User: The target is a carbohydrate kinase PfkB domain-containing protein from the Terrabacteria group.

Target sequence: MIVVIGSPVARLVDGVLTADGAASQVALSAAATGRTVQLVGRTGDDATADGVVLDLTRGGVGHVALLRDPARATPLETPSETDDGPEATDPSSAPKTAAGRGDPVTTSVGSSLDAADVDLGLRYLTDFAVVVLAEPAAPDVVGIAAEAARWGGARLILVVEPGEAVPDGLPADVIVFEAPDADPDGVFAALVGRFAAALDDGADPGEAFRASLAWDGWTGAADD

Starting minibinder: MRKKIKLRHKDFVFEIFAYTDKDDGSIEYIVLFAVGGDESSITFDTDDIEDILEFLDELLEELK

Predicted complex (target, then binder):
């Protein structure tokens, strides 16, 4: 079983709420290979979260450890409105939402994962072989993920910011990916998910990396 | 267009760039591999992903 740690965001695709963000994309990619995947994170307790959970379920991602927080709204990515200033906004002139990936809205504060919530979510889970911290996180969250991996004898995958030093006290065999500045088509997250799936299937890290690079989708050239 | 994968495992660092030509869709790769934190230990470029996979095949024992 693969545990993916991170909070999903919602995205509207052709009027349908979909699970988005690095954690959702890693988890969905890993589940698409047929591996058992659980997402650990937080959403709001709203209709937006219901849409996210439905999409995760359809993609085969478990959400028993996905916490519902009634005190916050589930993040919803909005398309960037490139030519609409506030004074230029006209209800009849609404720009196309297909203008590319929108800016993260007010929820762009990034990794607001609480270490206590992650630790609580992980308590619902047993017998995991791989732990993926799918988004850059505070040292206390990294510590909780590393302790869970160590205690369970699992592989640990970290995603870090560009140029960020790897924290001390991690397993010597920790696997670290550097996040790109942007991942608008989700291919980096998909590659990480495929890597995690190969580890869960019994591949060593070198073999998993080889398999991930052999997947031609990570270059983005395969999209028609 | 440029894609980059940077992976650290043990004292090994891989940094792989893939450059897609907008006109013909061909891909050029630049591979940087370092041991002990030296990112410039080995650098090569190729237009064939199999050259990268063969390079990794030589390292599989160390990358466990």
């Amino acid at each position: 079983m693969i545990v993916v740690i991170g909070s999903p965001v919602a995205r509207l695709v052709d009027g349908v709420l979909t699970a988005d963000g690095a954690a959702s994309q890693v988890a969905l990619s890993a589940a698409a290979t047929g591996r058992t995947v659980q997402l650990v994170g937080r959403t709001g307790d709203d209709a937006t979260a219901d849409g996210v959970v439905l999409d995760l379920t359809r993609g085969g991602v478990g959400h028993v450890a996905l916490l519902r927080d009634p005190a916050r709204a589930t993040p919803l990515e909005t398309p960037s409105e490139t030519d609409d200033g506030p004074e230029a906004t006209d209800p009849s002139s609404a720009p196309k939402t297909a203008a590319g990936r929108g800016d993260p809205v007010t929820t762009s504060v990034g990794s607001s994962l609480d270490a206590a919530d992650v630790d609580l979510g992980l308590r619902y889970l047993t017998d995991f072989a791989v732990v993926v911290l799918a988004e850059p996180a505070a040292p206390d969250v990294v510590g909780i993920a590393a302790e869970a991996a160590r205690w369970g004898g699992a592989r640990l995958i970290l995603v870090v910011e560009p140029g960020e030093a790897v924290p001390d006290g991690l397993p010597a065999d920790v696997i670290v990916f550097e996040a790109p500045d942007a991942d608008p088509d989700g291919v980096f997250a998909a590659l990480v998910g495929r890597f995690a799936a190969a580890l869960d299937d019994g591949a060593d890290p070198g073999e998993a990396f080889r398999a991930s690079l052999a997947w031609d989708g990570w270059t983005g050239a395969a999209d028609d | 267009m440029r894609k980059k994968i940077k992976l650290r495992h043990k004292d090994f660092v891989f940094e792989i760039f893939a450059y897609t030509d907008k006109d013909d869709g061909s891909i050029e790769y630049i591979v940087l591999f370092a041991v002990g934190g030296d990112e410039s230990s080995i650098t090569f470029d190729t237009d064939d992903i199999e050259d990268i996979l063969e390079f990794l095949d030589e390292l599989l024992e160390e990358l466990k």

Expert: All structures and outcomes here come from computational prediction, and none is confirmed by experiment.

User: What happens with phenylalanine in place of the binder's Ile5 and isoleucine in place of Thr20?

Expert: Ile5, on the first strand, nestles against the target's Phe177, Leu191, Phe209 and Trp218; Thr20, on the second, grazes Thr219 and Ala221. This variant is a much poorer predicted binder. Phe5 trades Trp218 for Leu213, Ile20 stays peripheral, and binder Leu63 loses its backbone hydrogen bond to target Gly206. The larger ring may disturb the fit, though neither replacement is isolated.

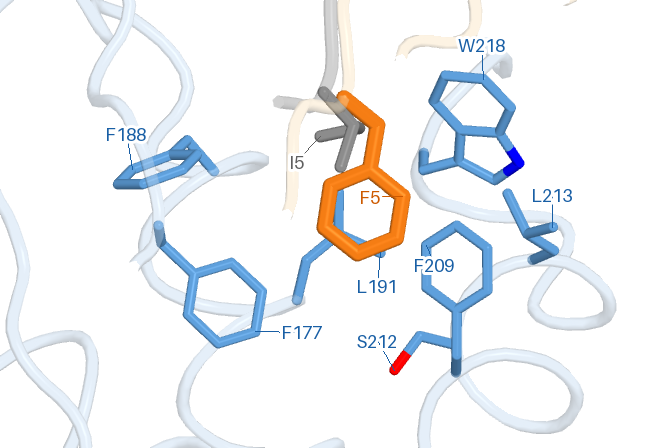
Phenylalanine (orange) in place of Ile5 (gray), with target residues including Phe177, Phe209 and Trp218 in blue. In every panel, a dashed line is a polar contact in that particular model; a bond that most other predictions lack is treated as absent in the text.

User: And isoleucine in place of Arg8, with glutamate in place of Ile27?

Expert: First-strand Arg8 pairs its backbone with target Val176, while third-strand Ile27 only brushes target Thr219. The variant ranks lower than the baseline, still the starting design. Ile8 keeps the pairing and adds packing against Val176, but binder Lys3 loses its salt bridge to target Asp185. The contacts leave the culprit unclear.

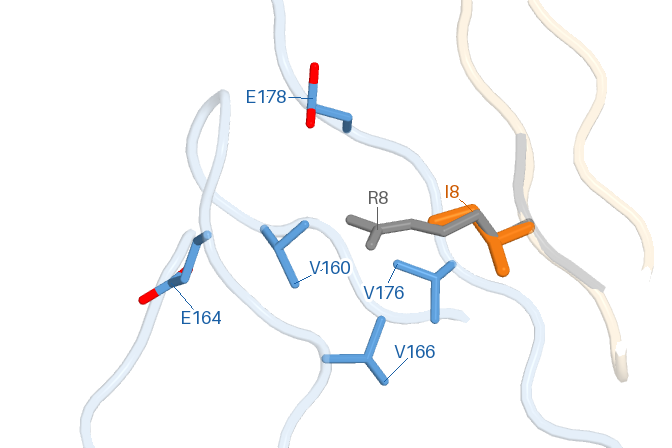
Isoleucine in place of Arg8, near target Val176 and Glu178.

User: What about leucines in place of Lys3 and Lys6?

Expert: These first-strand lysines form salt bridges with the target's Asp185 and Glu178, respectively. The modelled interaction gets far weaker. The binder can no longer be placed reliably, so its new contacts are unknown. Positive charge probably helps align this strand with the acidic residues, although the two losses cannot be separated.

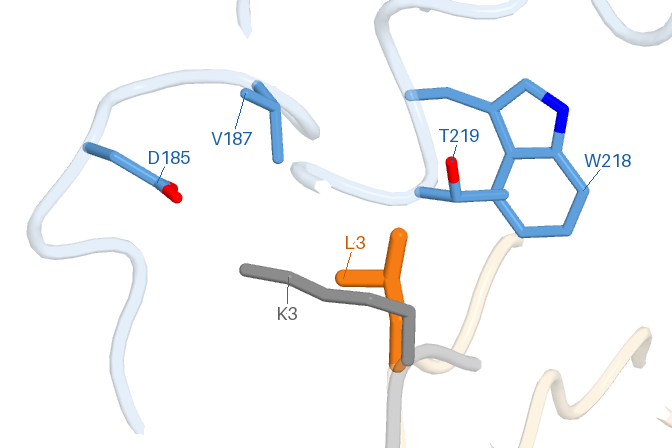
Leucine in place of Lys3, overlaid on the baseline's pose beside target Asp185, Val187 and Trp218.

User: How does phenylalanine in place of Ile5 fare with methionine in place of Leu7?

Expert: Both original first-strand residues touch target Phe177 and Phe209. The pair is expected to hurt badly. Phe5 additionally reaches the target's Phe188 and Leu213, and Met7 reaches Ile175 and Phe195, yet the binder's C-terminal end loses contacts. Extra bulk here may unseat other parts of the interface.

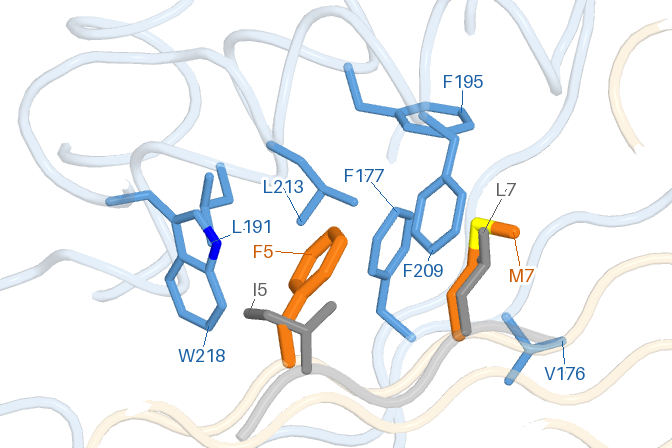
Phenylalanine and methionine in place of Ile5 and Leu7, near target Phe177, Phe195 and Phe209.

User: What about tyrosine in place of His9 and histidine in place of Ile49?

Expert: His9, on the first strand, lies against target Asp173, Ile175 and Pro205 and hydrogen-bonds to the Asp173 backbone. Ile49, in the helix, skims target Leu213. This variant is a better predicted binder and becomes the baseline. Tyr9 keeps the packing without the hydrogen bond, while His49 meets target Trp218 and Thr219. Either the larger aromatic face or the new helix contacts could explain the gain.

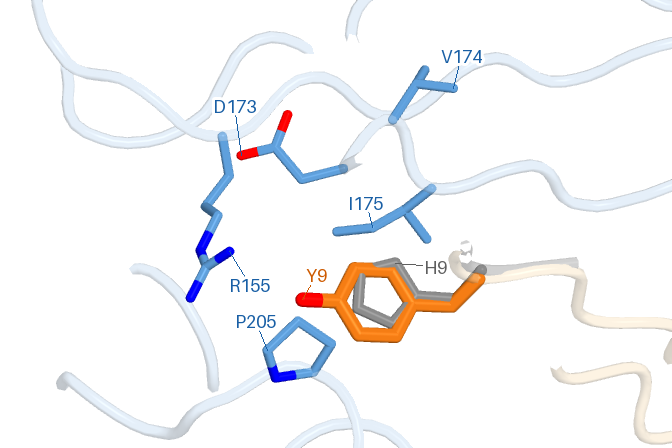
Tyrosine in place of His9, beside target Asp173, Ile175 and Pro205.

User: On that baseline, what do phenylalanine in place of Ile5 and arginine in place of Lys10 do?

Expert: Ile5 now touches target Phe177, Phe188, Leu191 and Phe209, and Lys10, in a loop, rests against target Asp173. The result is far inferior by the score. Arg10 keeps that contact, whereas Phe5 exchanges Phe177 for Leu213. A poorly fitting ring is plausible, but arginine may contribute.

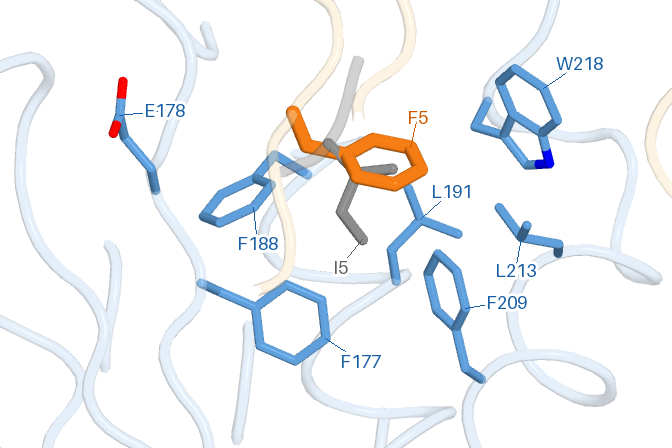
Phenylalanine in place of Ile5, among target Phe177, Phe188, Leu191 and Leu213.

User: And asparagine in place of Leu60?

Expert: This helix leucine covers target Gly206 and Arg210. The modelled interaction gets weaker. Asn60 makes no consistent target contact, suggesting that a small polar amide cannot supply the nonpolar surface this stretch of target helix favors.

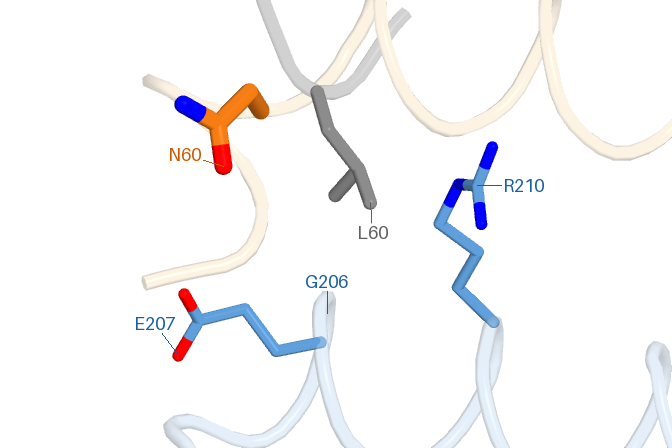
Asparagine in place of Leu60, near target Gly206, Glu207 and Arg210.

User: What does isoleucine in place of Phe14 do?

Expert: Phe14, on the second strand, leans on target Phe209. The variant ranks lower. Ile14 still touches Phe209, but a smaller, branched side chain probably covers that ring less well than another aromatic does.

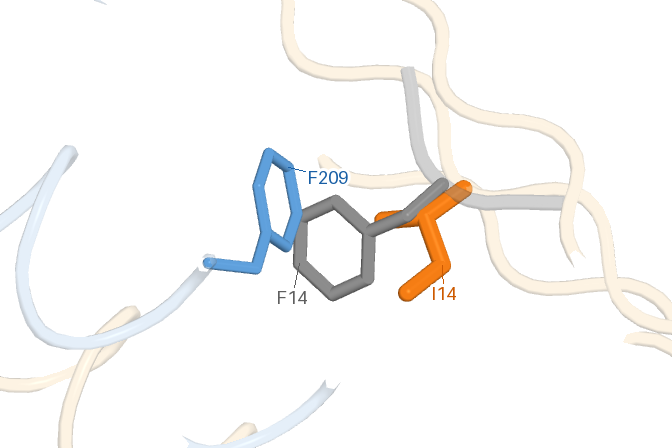
Isoleucine in place of Phe14, next to target Phe209.

User: How about arginine in place of Tyr9?

Expert: The tyrosine lies against target Asp173, Ile175 and Pro205. This is a far poorer predicted binder. Arg9 retains the latter two contacts and hydrogen-bonds to the Asp173 backbone, but brings its positive charge close to target Arg155. Repulsion is a likely cause, perhaps alongside loss of the ring that both histidine and tyrosine offer.

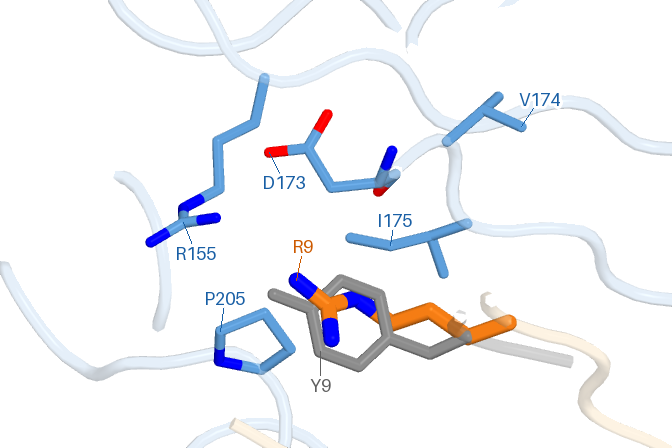
Arginine in place of Tyr9, with target Arg155, Asp173 and Ile175.

User: And asparagine in place of Asp57?

Expert: Asp57 forms a salt bridge from the binder's helix to target Arg210. The replacement is expected to hurt greatly. Asn57 still touches Arg210 and hydrogen-bonds to it. Since the two side chains are so alike in shape, the missing negative charge is the probable reason.

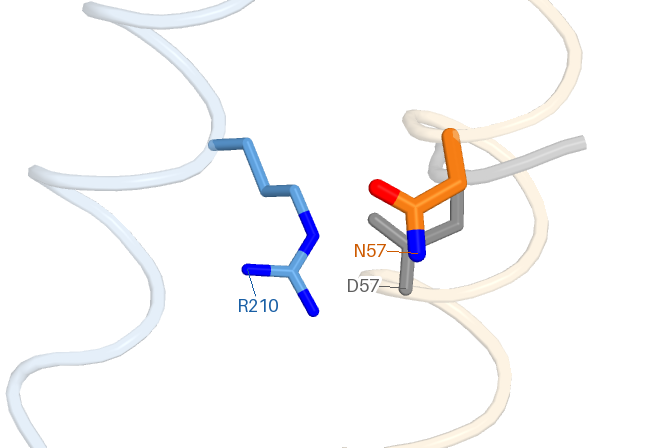
Asparagine in place of Asp57, beside target Arg210.

User: What happens with arginine in place of Ala18?

Expert: Ala18, on the second strand, scarcely reaches target Ala222. The modelled interaction gets stronger, so Arg18 joins Tyr9 and His49 in the baseline. It hydrogen-bonds to the target backbone at Trp218, Thr219 and Ala221 and lies against Trp218 and Ala221. Its length and positive charge seem suited to the carbonyl oxygens exposed where that target helix ends.

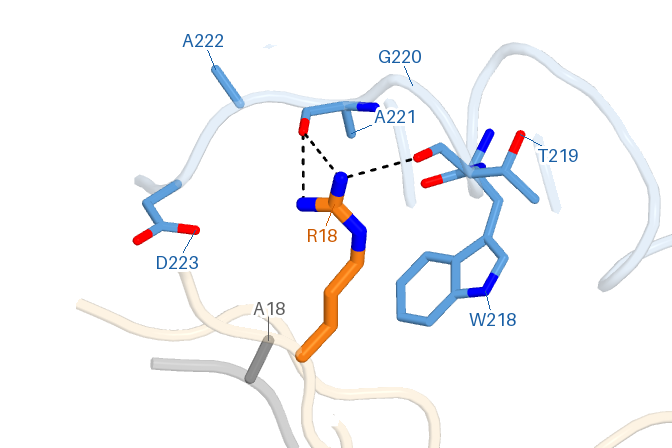
Arginine in place of Ala18, near target Trp218, Thr219 and Ala221.

User: What about phenylalanine in place of Ile5 on its own?

Expert: Here Ile5 contacts target Phe177, Leu191, Phe209 and Trp218. The variant is inferior by the score. Phe5 keeps those partners and adds Phe188, Ser212 and Leu213, while binder Glu15 sits near the similarly charged target Glu178. This isolates a cost of phenylalanine: it touches more, but its shape apparently fits less well.

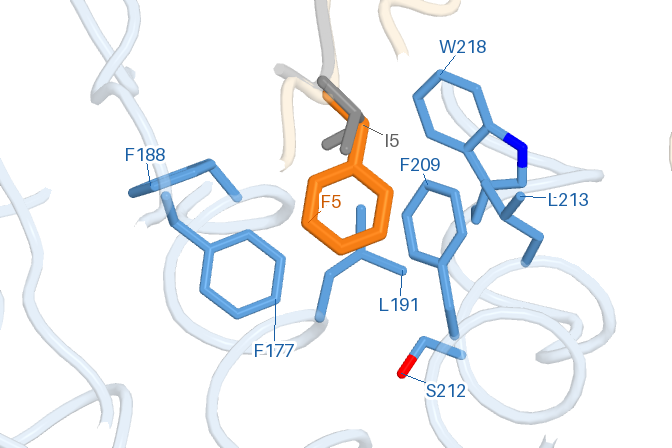
Phenylalanine in place of Ile5, among target Phe177, Phe188, Phe209 and Trp218.

User: And leucine in place of Ile27?

Expert: In this baseline, Ile27 has no lasting contact with the target. The variant ranks lower. Leu27 has none either, so the contacts offer no explanation. Isoleucine's general preference for strands might matter to the binder's own fold.

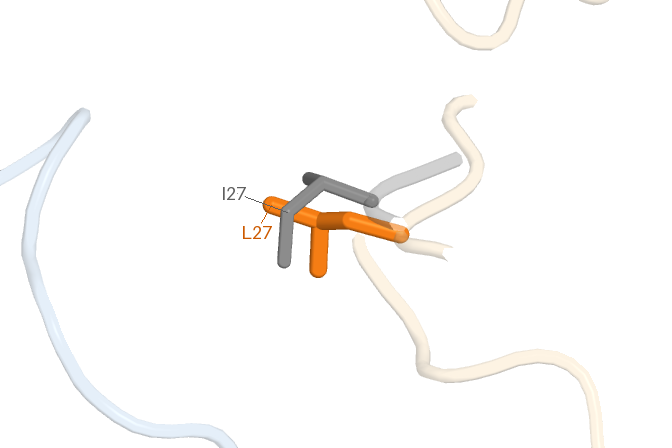
Leucine in place of Ile27, with no target residue close enough to show.

User: What of threonine in place of Tyr29, with tyrosine in place of Leu56?

Expert: Third-strand Tyr29 lightly touches target Trp218 and Thr219; Leu56, in the helix, sits against target Phe209 and Arg210. The modelled interaction gets much weaker. Thr29 falls out of contact, while Tyr56 adds target Leu213 and a hydrogen bond to the Gly206 backbone. The binder's Met1 and Lys3 lose their polar links to target Asp224. Removing one ring and adding another may upset the binder's packing, but neither can be singled out.

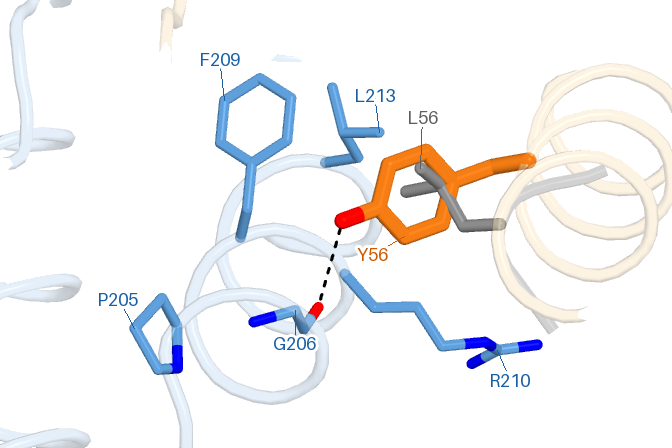
Tyrosine in place of Leu56, near target Gly206, Phe209, Arg210 and Leu213.

User: How does phenylalanine in place of Leu7 fare?

Expert: Leu7 contacts target Phe177 and Phe209. The variant ranks about the same, and the baseline keeps leucine. Phe7 also reaches target Ile175 and Phe195, so there seems to be room for a ring, without a clear benefit.

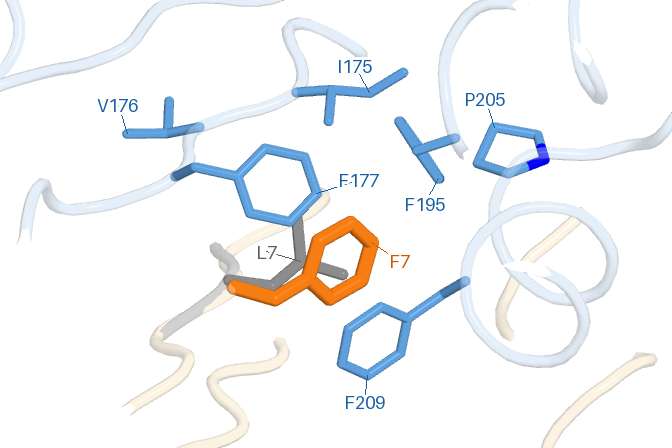
Phenylalanine in place of Leu7, among target Ile175, Phe177, Phe195 and Phe209.

User: Which design ranks highest overall?

Expert: The one carrying Tyr9, Arg18 and His49. It is a better predicted binder than the start, with a confidently modelled interface.

Final sequence: MRKKIKLRYKDFVFEIFRYTDKDDGSIEYIVLFAVGGDESSITFDTDDHEDILEFLDELLEELK

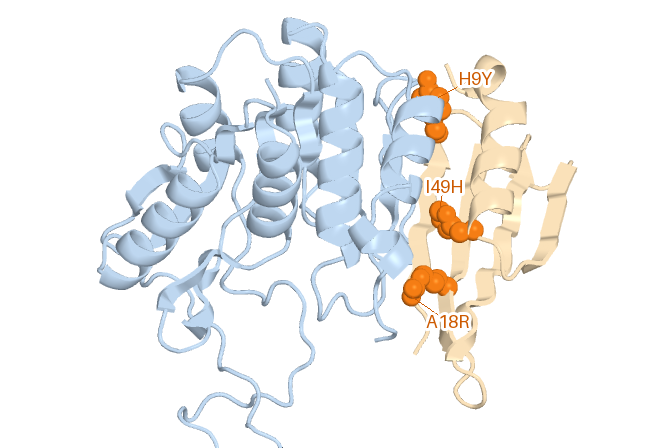
The final complex, with the target pale blue, the binder pale orange and the side chains that differ from the start as orange spheres.

User: What does this target want from a binder?

Expert: The predictions favor a first strand that pairs its backbone with target Val176 and Glu178, with lysines at binder positions 3 and 6 facing acidic residues. Around target Phe177 and Phe209, they favor hydrophobic side chains of particular shapes: isoleucine at binder position 5, leucine or phenylalanine at 7, and phenylalanine at 14. The binder's helix does best with a negative charge at 57 for target Arg210 and a nonpolar residue at 60. Arginine at 18 reaches the target backbone around Trp218, and tyrosine at 9 and histidine at 49 are favored as a pair.

The predictions argue against phenylalanine at 5, positive charge at 9 near target Arg155, neutralizing the salt bridges, leucine at 27, and combining threonine at 29 with tyrosine at 56. Matching shape and charge appears to matter more than simply touching more of the target.